Scientist: The target is an Hpt domain-containing protein from Marinomonas, possibly just one domain of it: MEEQENLIFDKASFHSRMGHNVQLISIVSKEFVKEASVQLEELKAISETGNRLDISRQAHKLKGSSAEVAGNRMQNVAFSLEQSAKRPESEVSQDTLIEKVVLLEQAFLELKKEIEQNA

The starting binder is a nanobody: QVQLVESGGGLVQAGGSLRLSCAASGFTFRRYLEGWYRQAPGKEREFVAAIESGSGDTYYADSVKGRFTISRDNAKNTVYLQMNSLKPEDTAVYYCAVLPLPSDDGPALRFYWGQGTQVTVSS

In silico complex, binder last:
Amino acid sequence: MEEQENLIFDKASFHSRMGHNVQLISIVSKEFVKEASVQLEELKAISETGNRLDISRQAHKLKGSSAEVAGNRMQNVAFSLEQSAKRPESEVSQDTLIEKVVLLEQAFLELKKEIEQNA
Amino acid sequence: QVQLVESGGGLVQAGGSLRLSCAASGFTFRRYLEGWYRQAPGKEREFVAAIESGSGDTYYADSVKGRFTISRDNAKNTVYLQMNSLKPEDTAVYYCAVLPLPSDDGPALRFYWGQGTQVTVSS
């Protein structure tokens, strides 16, 4: 987990990455919100099955997507869930994974709000 | 597997021109952005230009507008970056990049990168 940055949305980094191009920022931001929303609904359904490998794979996707929009907090939560789901249940309980899925959705909603206000 | 192969880099005098190419293969994304980033020593990788696969819409960083032109040859699956009026500050490794835009069962929002080609602009 990155110790340096836990910003909800690192707007400066994202805008710089997009060359300060308003249209590119808009396209990437909107596609992220759409994709992440779908992937979170899928993750919630997967988490109810108890399939830890599928949880880890979905968390990995969300980690990558959030990184692309400089959503550092969401990225960190997704990473934590991904790594926890790779551990056996004797080390990290299924209830703990479900709690992290809730935290990930909360981090997404915070990021979405910031992106829609500031992107 | 996604494969992006850059070419056309080299050494050029300030005010000169270069044309970079990126041959793309190994994917069937329906909708994607394809383009160029660059990274100078000691700096973060920064956006240069992109073109959208379907619409052909183009996007440029402010620092290159009017000097660089991105284009695509669909028959060759190749994207070009025409770099004119080059300046020493354009010196960097230039990376081809693809960003698939999500569709129903499409891939995640994630960059794919080439290995890079060096562009050096001397004064």

Numbering each chain sequentially, without an antibody scheme, where do the two meet?

Colleague: Every structure and binding outcome here is a computational prediction, not a measurement. The site is mostly helical, with hydrophobic target residues such as Met18, Leu24, Ile27, Val28 and Phe32 alongside the acidic Glu31, Glu35 and Glu68. All three of the nanobody's CDR loops touch it. So does the framework: binder Tyr37 hydrogen-bonds to the backbone of target Arg17, and binder Phe47 rests against target Met18, Gly19 and Leu24.

Scientist: Take that nanobody as the parent sequence. What is the expected affinity change for a variant with Tyr59 to Gly, Leu109 to Tyr and Phe111 to Ile?

Colleague: A large decrease. In the parent, CDR2's Tyr59 covers target Asn21, Gln23, Leu24 and Ile27. In CDR3, Leu109 lies against target Phe32, and Phe111 against target Glu68. The variant has no reliable bound structure, and with the mutations made together, none can be blamed individually.

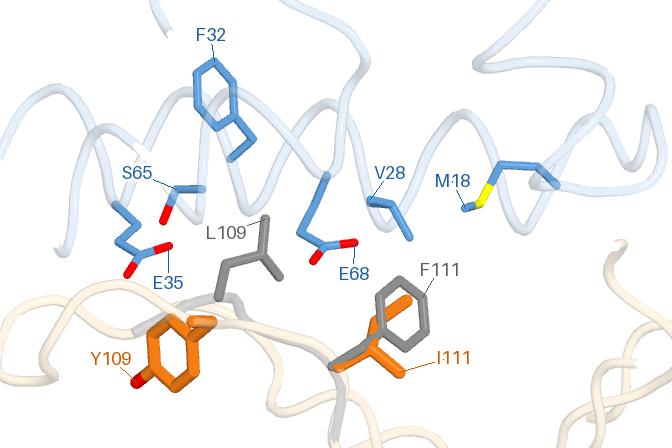
Leu109 to Tyr and Phe111 to Ile overlaid on the parent's pose, with old side chains gray, new ones orange, and target residues, including Met18, Phe32 and Glu68, blue. Dashes in these pictures mark polar contacts in a single prediction; a bond that most other predictions lack is treated as absent in the text.

Scientist: After Leu109 to Gln alone, how well does this binder bind?

Colleague: Probably less well than before. Besides touching target Phe32, Leu109 makes backbone hydrogen bonds to target Glu35 and Ser65. The variant can't be placed with confidence, but a polar amide is plausibly a poor partner for a phenyl ring.

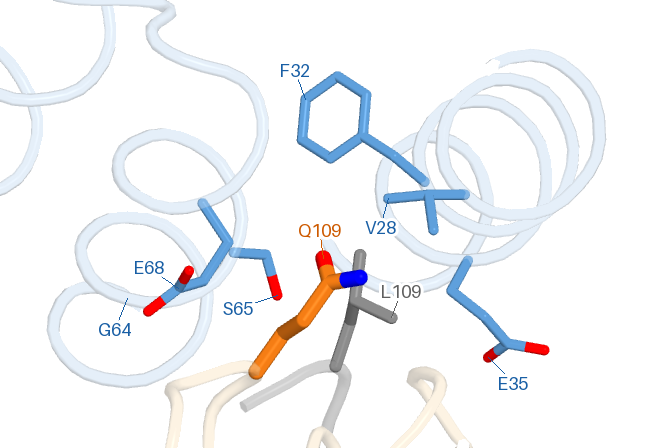
Leu109 to Gln, with target residues including Phe32, Glu35 and Ser65.

Scientist: Is Arg31 to Asn, in CDR1, bad news for binding?

Colleague: No, the prediction is about neutral. Binder Arg31 forms a salt bridge with target Glu31, whereas the shorter, uncharged asparagine holds no steady contact. That suggests the bridge contributes little. The parent sequence stays.

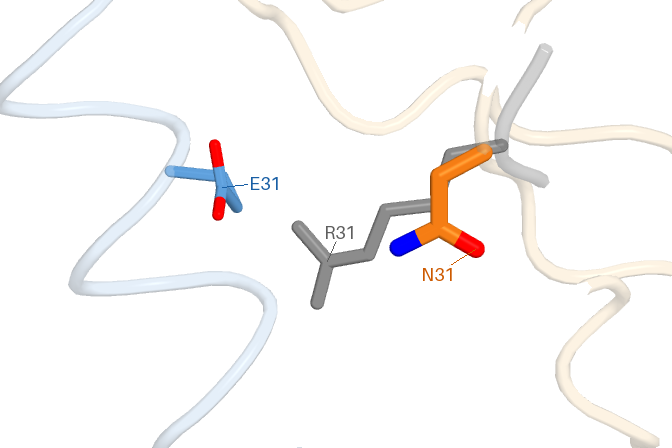
Binder Arg31 to Asn, with target Glu31.

Scientist: If the Leu109 to Lys variant were made, would it lose grip on the target?

Colleague: Yes, its predicted grip loosens greatly. No dependable pose emerges. Although the target has glutamates nearby, the likely problem is putting a charge where leucine met target Phe32.

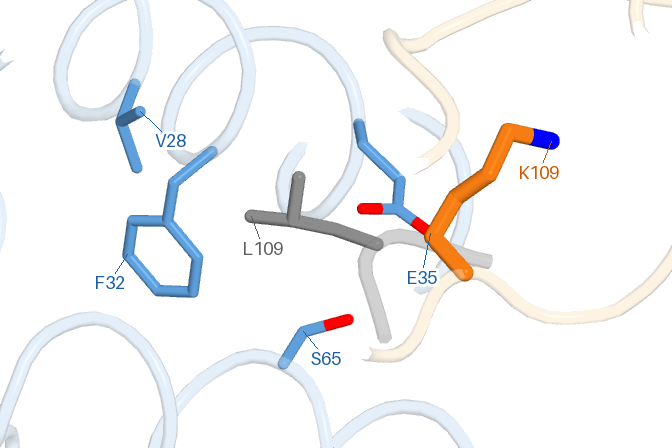
Leu109 to Lys overlaid on the parent's pose, with target Val28, Phe32, Glu35 and Ser65.

Scientist: Will the target be bound less tightly after Tyr59 to Val?

Colleague: Yes, less tightly, according to the prediction. Where the variant sits is uncertain. Valine is hydrophobic but short, and presumably can't span the target surface from Asn21 to Ile27 as tyrosine's ring does.

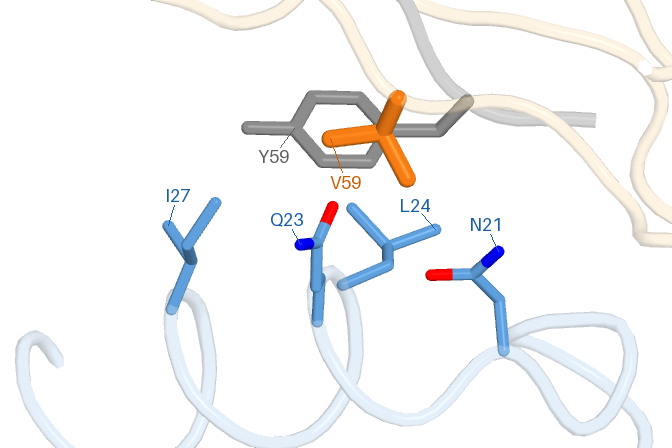
Tyr59 to Val, with target Asn21, Gln23, Leu24 and Ile27.

Scientist: Is the Arg31 to Tyr variant predicted to strengthen or weaken binding?

Colleague: Neither; predicted binding stays about the same. The salt bridge to target Glu31 goes again, and the ring finds no lasting partner. The position seems tolerant, and the parent sequence keeps its arginine.

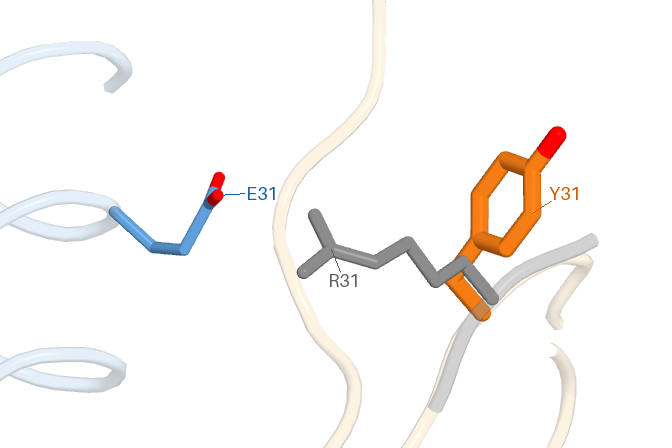
Binder Arg31 to Tyr, with target Glu31.

Scientist: What is the expected affinity change for Leu109 to Thr?

Colleague: A decrease, with no trustworthy pose to inspect. Threonine is smaller and more polar than leucine. Taken with glutamine and lysine, it suggests that the area around target Phe32 prefers a substantial nonpolar side chain.

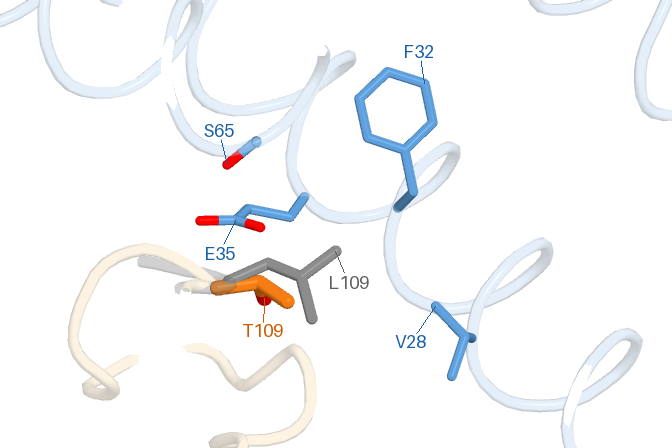
Leu109 to Thr overlaid on the parent's pose, with target Val28, Phe32, Glu35 and Ser65.

Scientist: After Pro107 to Tyr, in CDR3, how well does it bind?

Colleague: Probably better than before, so Tyr107 joins the parent sequence. The proline only grazes target Glu35, and the tyrosine has no consistent contact, so the contacts don't explain the gain. Removing proline's backbone restriction might let the loop settle differently.

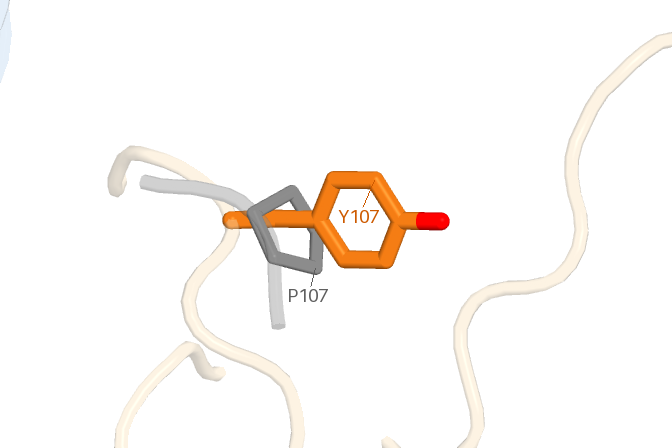
Pro107 to Tyr, with no target residue near enough to draw.

Scientist: And is Pro102 to Ser, in the same loop, bad news?

Colleague: No, good news: predicted binding rises, and the mutation is carried forward. Proline leans on target Glu35, while serine makes a backbone hydrogen bond to target Glu31. Binder Ser103 also gains packing and a hydrogen bond with target Glu35, and binder Gly106 a backbone hydrogen bond to target Gln39. Serine has the backbone NH and flexibility that proline lacks, which may permit these bonds. They seem to outweigh losing binder Arg31's salt bridge and binder Leu33's packing against target Leu24.

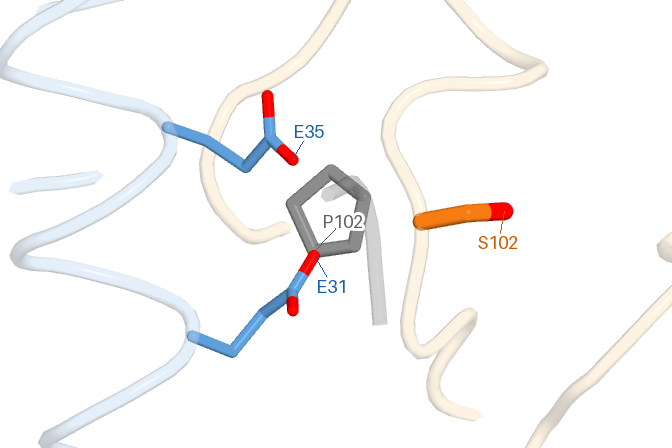
Pro102 to Ser, with target Glu31 and Glu35.

Scientist: Would a variant with Leu33 to Met, in CDR1, lose grip?

Colleague: Yes, its modelled grip is far looser. Leu33 now only brushes target Leu24 and Ile27. Methionine restores packing with that leucine, the Arg31 salt bridge returns, and binder Ser103 gains hydrogen bonds. However, binder Ser102 and Gly106 lose their backbone bonds to the target, and binder Tyr107 loses a contact it has in this parent with target Lys61. The cost may lie in that rearrangement of CDR3.

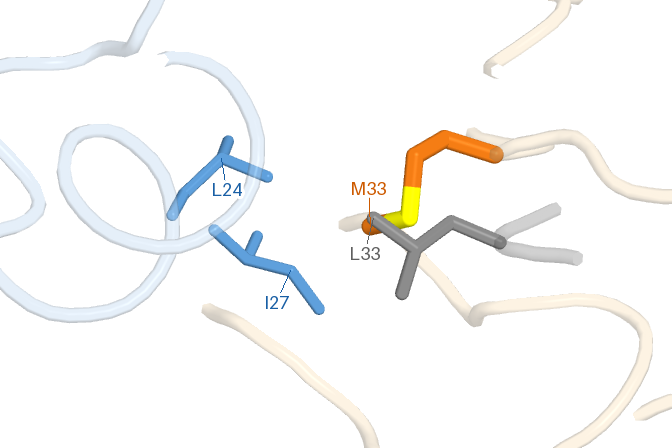
Leu33 to Met, with target Leu24 and Ile27.

Scientist: Will the target be bound less tightly after Leu33 to Tyr, Tyr59 to Asn and Ser103 to Gln together?

Colleague: Yes, much less tightly in the prediction, and no clear binding pose appears. The variant enlarges a residue beside target Leu24, removes the ring covering target Asn21, Gln23 and Ile27, and lengthens a CDR3 residue that hydrogen-bonds to target Glu35. Any of these could contribute.

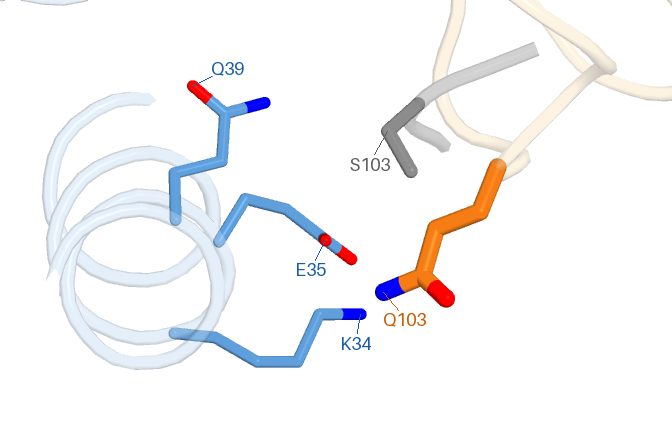
Ser103 to Gln overlaid on the parent's pose, with target Lys34, Glu35 and Gln39.

Scientist: Is a variant with Leu33 to Ile, Glu34 to Met and Leu109 to Phe predicted to strengthen or weaken binding?

Colleague: Predicted to strengthen it, and all three enter the parent sequence. Like the leucine before it, Phe109 touches target Glu31, Phe32, Ser65 and Glu68. It adds packing with target Glu35 and Val69, giving up Val28 and a backbone bond to Ser65. A broad nonpolar ring may fill this space better. Binder Ile33 settles against target Leu24, as do binder Tyr59 and Leu99, while some contacts with target Asn21 and Ile27 go. Binder position 34, in CDR1, has no steady target contact before or after. This variant alone can't divide the credit.

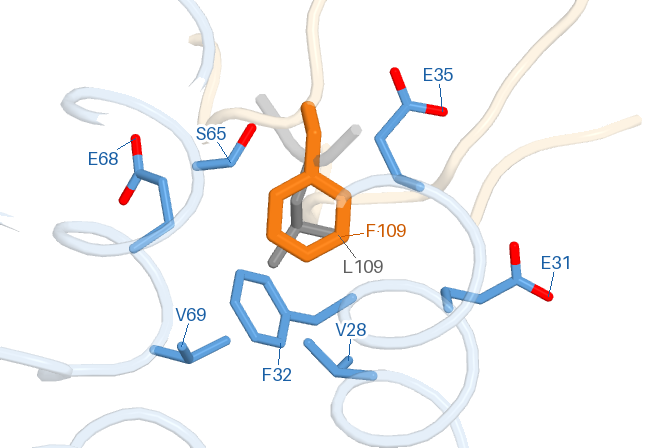
Leu109 to Phe, with target residues including Phe32, Glu35, Ser65 and Val69.

Scientist: What affinity change is expected for Glu52 to Gly, in CDR2?

Colleague: A large decrease. Glu52 lies against target Ile27, presumably using the nonpolar stem of its side chain, and glycine loses that contact. Glycine may also make the loop too flexible, since the lost contact alone hardly explains so large a drop.

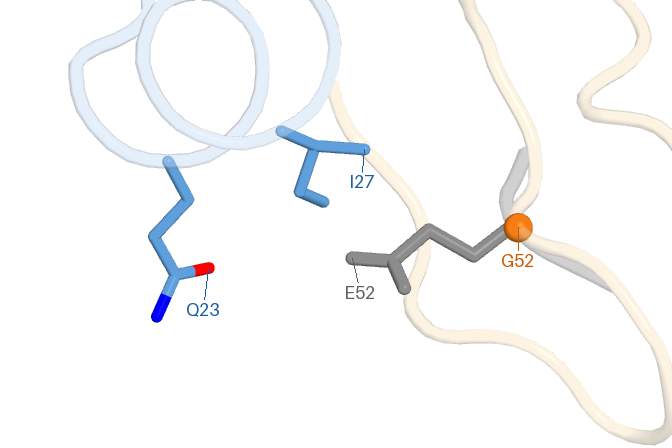
Glu52 to Gly, with target Gln23 and Ile27.

Scientist: After changing Phe109 back to Leu, how well does it bind?

Colleague: Probably far less well. The ring's broad contact around target Phe32 and Val69 gives way to an uncertain pose. This isolates Phe109 as important alongside binder Ile33 and Met34, even though leucine supports a defined pose in the earlier sequences.

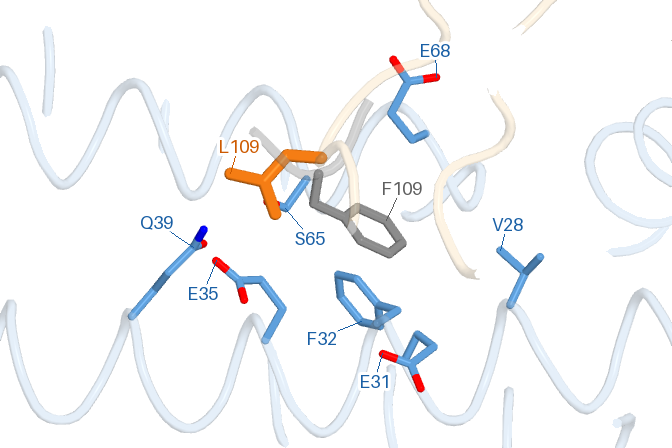
Phe109 to Leu overlaid on the parent's pose, with target residues including Phe32, Ser65 and Glu68.

Scientist: Is returning Ser102 to Pro bad news for binding?

Colleague: Yes, predicted binding suffers. Ser102 now hydrogen-bonds to target Glu31 through both backbone and side chain, and touches target Glu35. Proline merely rests against that Glu31, and an added contact between binder Phe109 and target Val28 doesn't compensate. This supports the idea that the target's carboxylate needs a hydrogen-bond donor here.

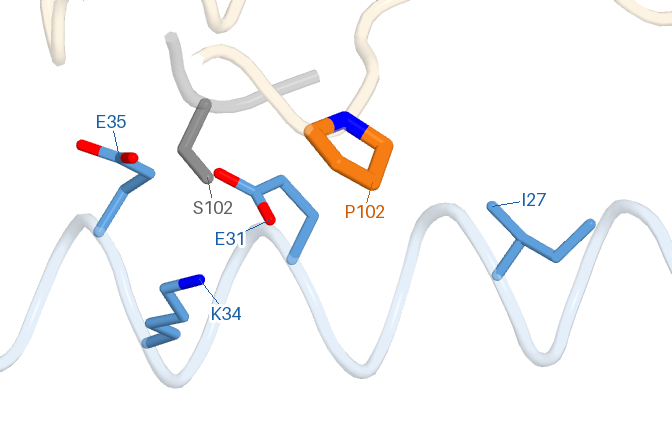
Ser102 to Pro, with target Ile27, Glu31, Lys34 and Glu35.

Scientist: If the Tyr59 to Met variant were made, would it lose grip?

Colleague: Yes, its grip is expected to loosen. Methionine still reaches target Asn21, Gln23 and Leu24, but lacks tyrosine's hydrogen bond to Gln23. Binder Ile33 also loses its packing with target Leu24, and binder Phe109 with target Val69. Reach alone seems insufficient; the rigid ring and its hydroxyl may both matter.

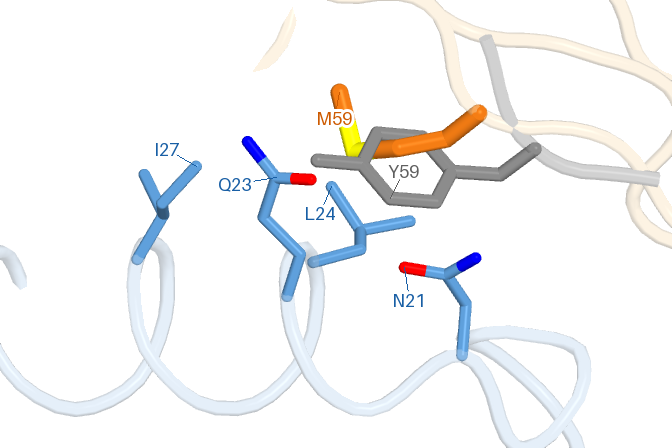
Tyr59 to Met, with target Asn21, Gln23, Leu24 and Ile27.

Scientist: Which sequence comes out best overall?

Colleague: The one carrying Leu33 to Ile, Glu34 to Met, Pro102 to Ser, Pro107 to Tyr and Leu109 to Phe. It is predicted to bind far better than the starting nanobody, with a confidently modelled interface: QVQLVESGGGLVQAGGSLRLSCAASGFTFRRYIMGWYRQAPGKEREFVAAIESGSGDTYYADSVKGRFTISRDNAKNTVYLQMNSLKPEDTAVYYCAVLPLSSDDGYAFRFYWGQGTQVTVSS

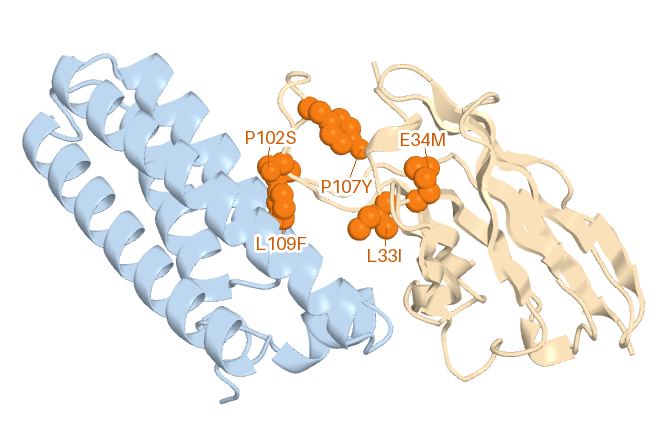
The whole final complex, with the target pale blue, the binder pale orange and side chains that differ from the start as orange spheres.

Scientist: So what does this target want from a binder?

Colleague: The predictions favor phenylalanine at binder position 109, against target Phe32 and Val69, and tyrosine at 59, across target Asn21, Gln23 and Leu24. They favor serine at 102, donating hydrogen bonds to target Glu31, and keeping Glu52 against target Ile27. Tyrosine is preferred to proline at 107, for unclear reasons. Binder Ile33 and Met34 are supported only as part of a combination, and the framework contacts from Tyr37 and Phe47 persist but are untested. Binder Arg31's salt bridge looks dispensable.

On the binder, the predictions argue against glutamine, threonine or lysine at 109, giving up the tyrosine at 59, proline at 102, glycine at 52 and methionine at 33.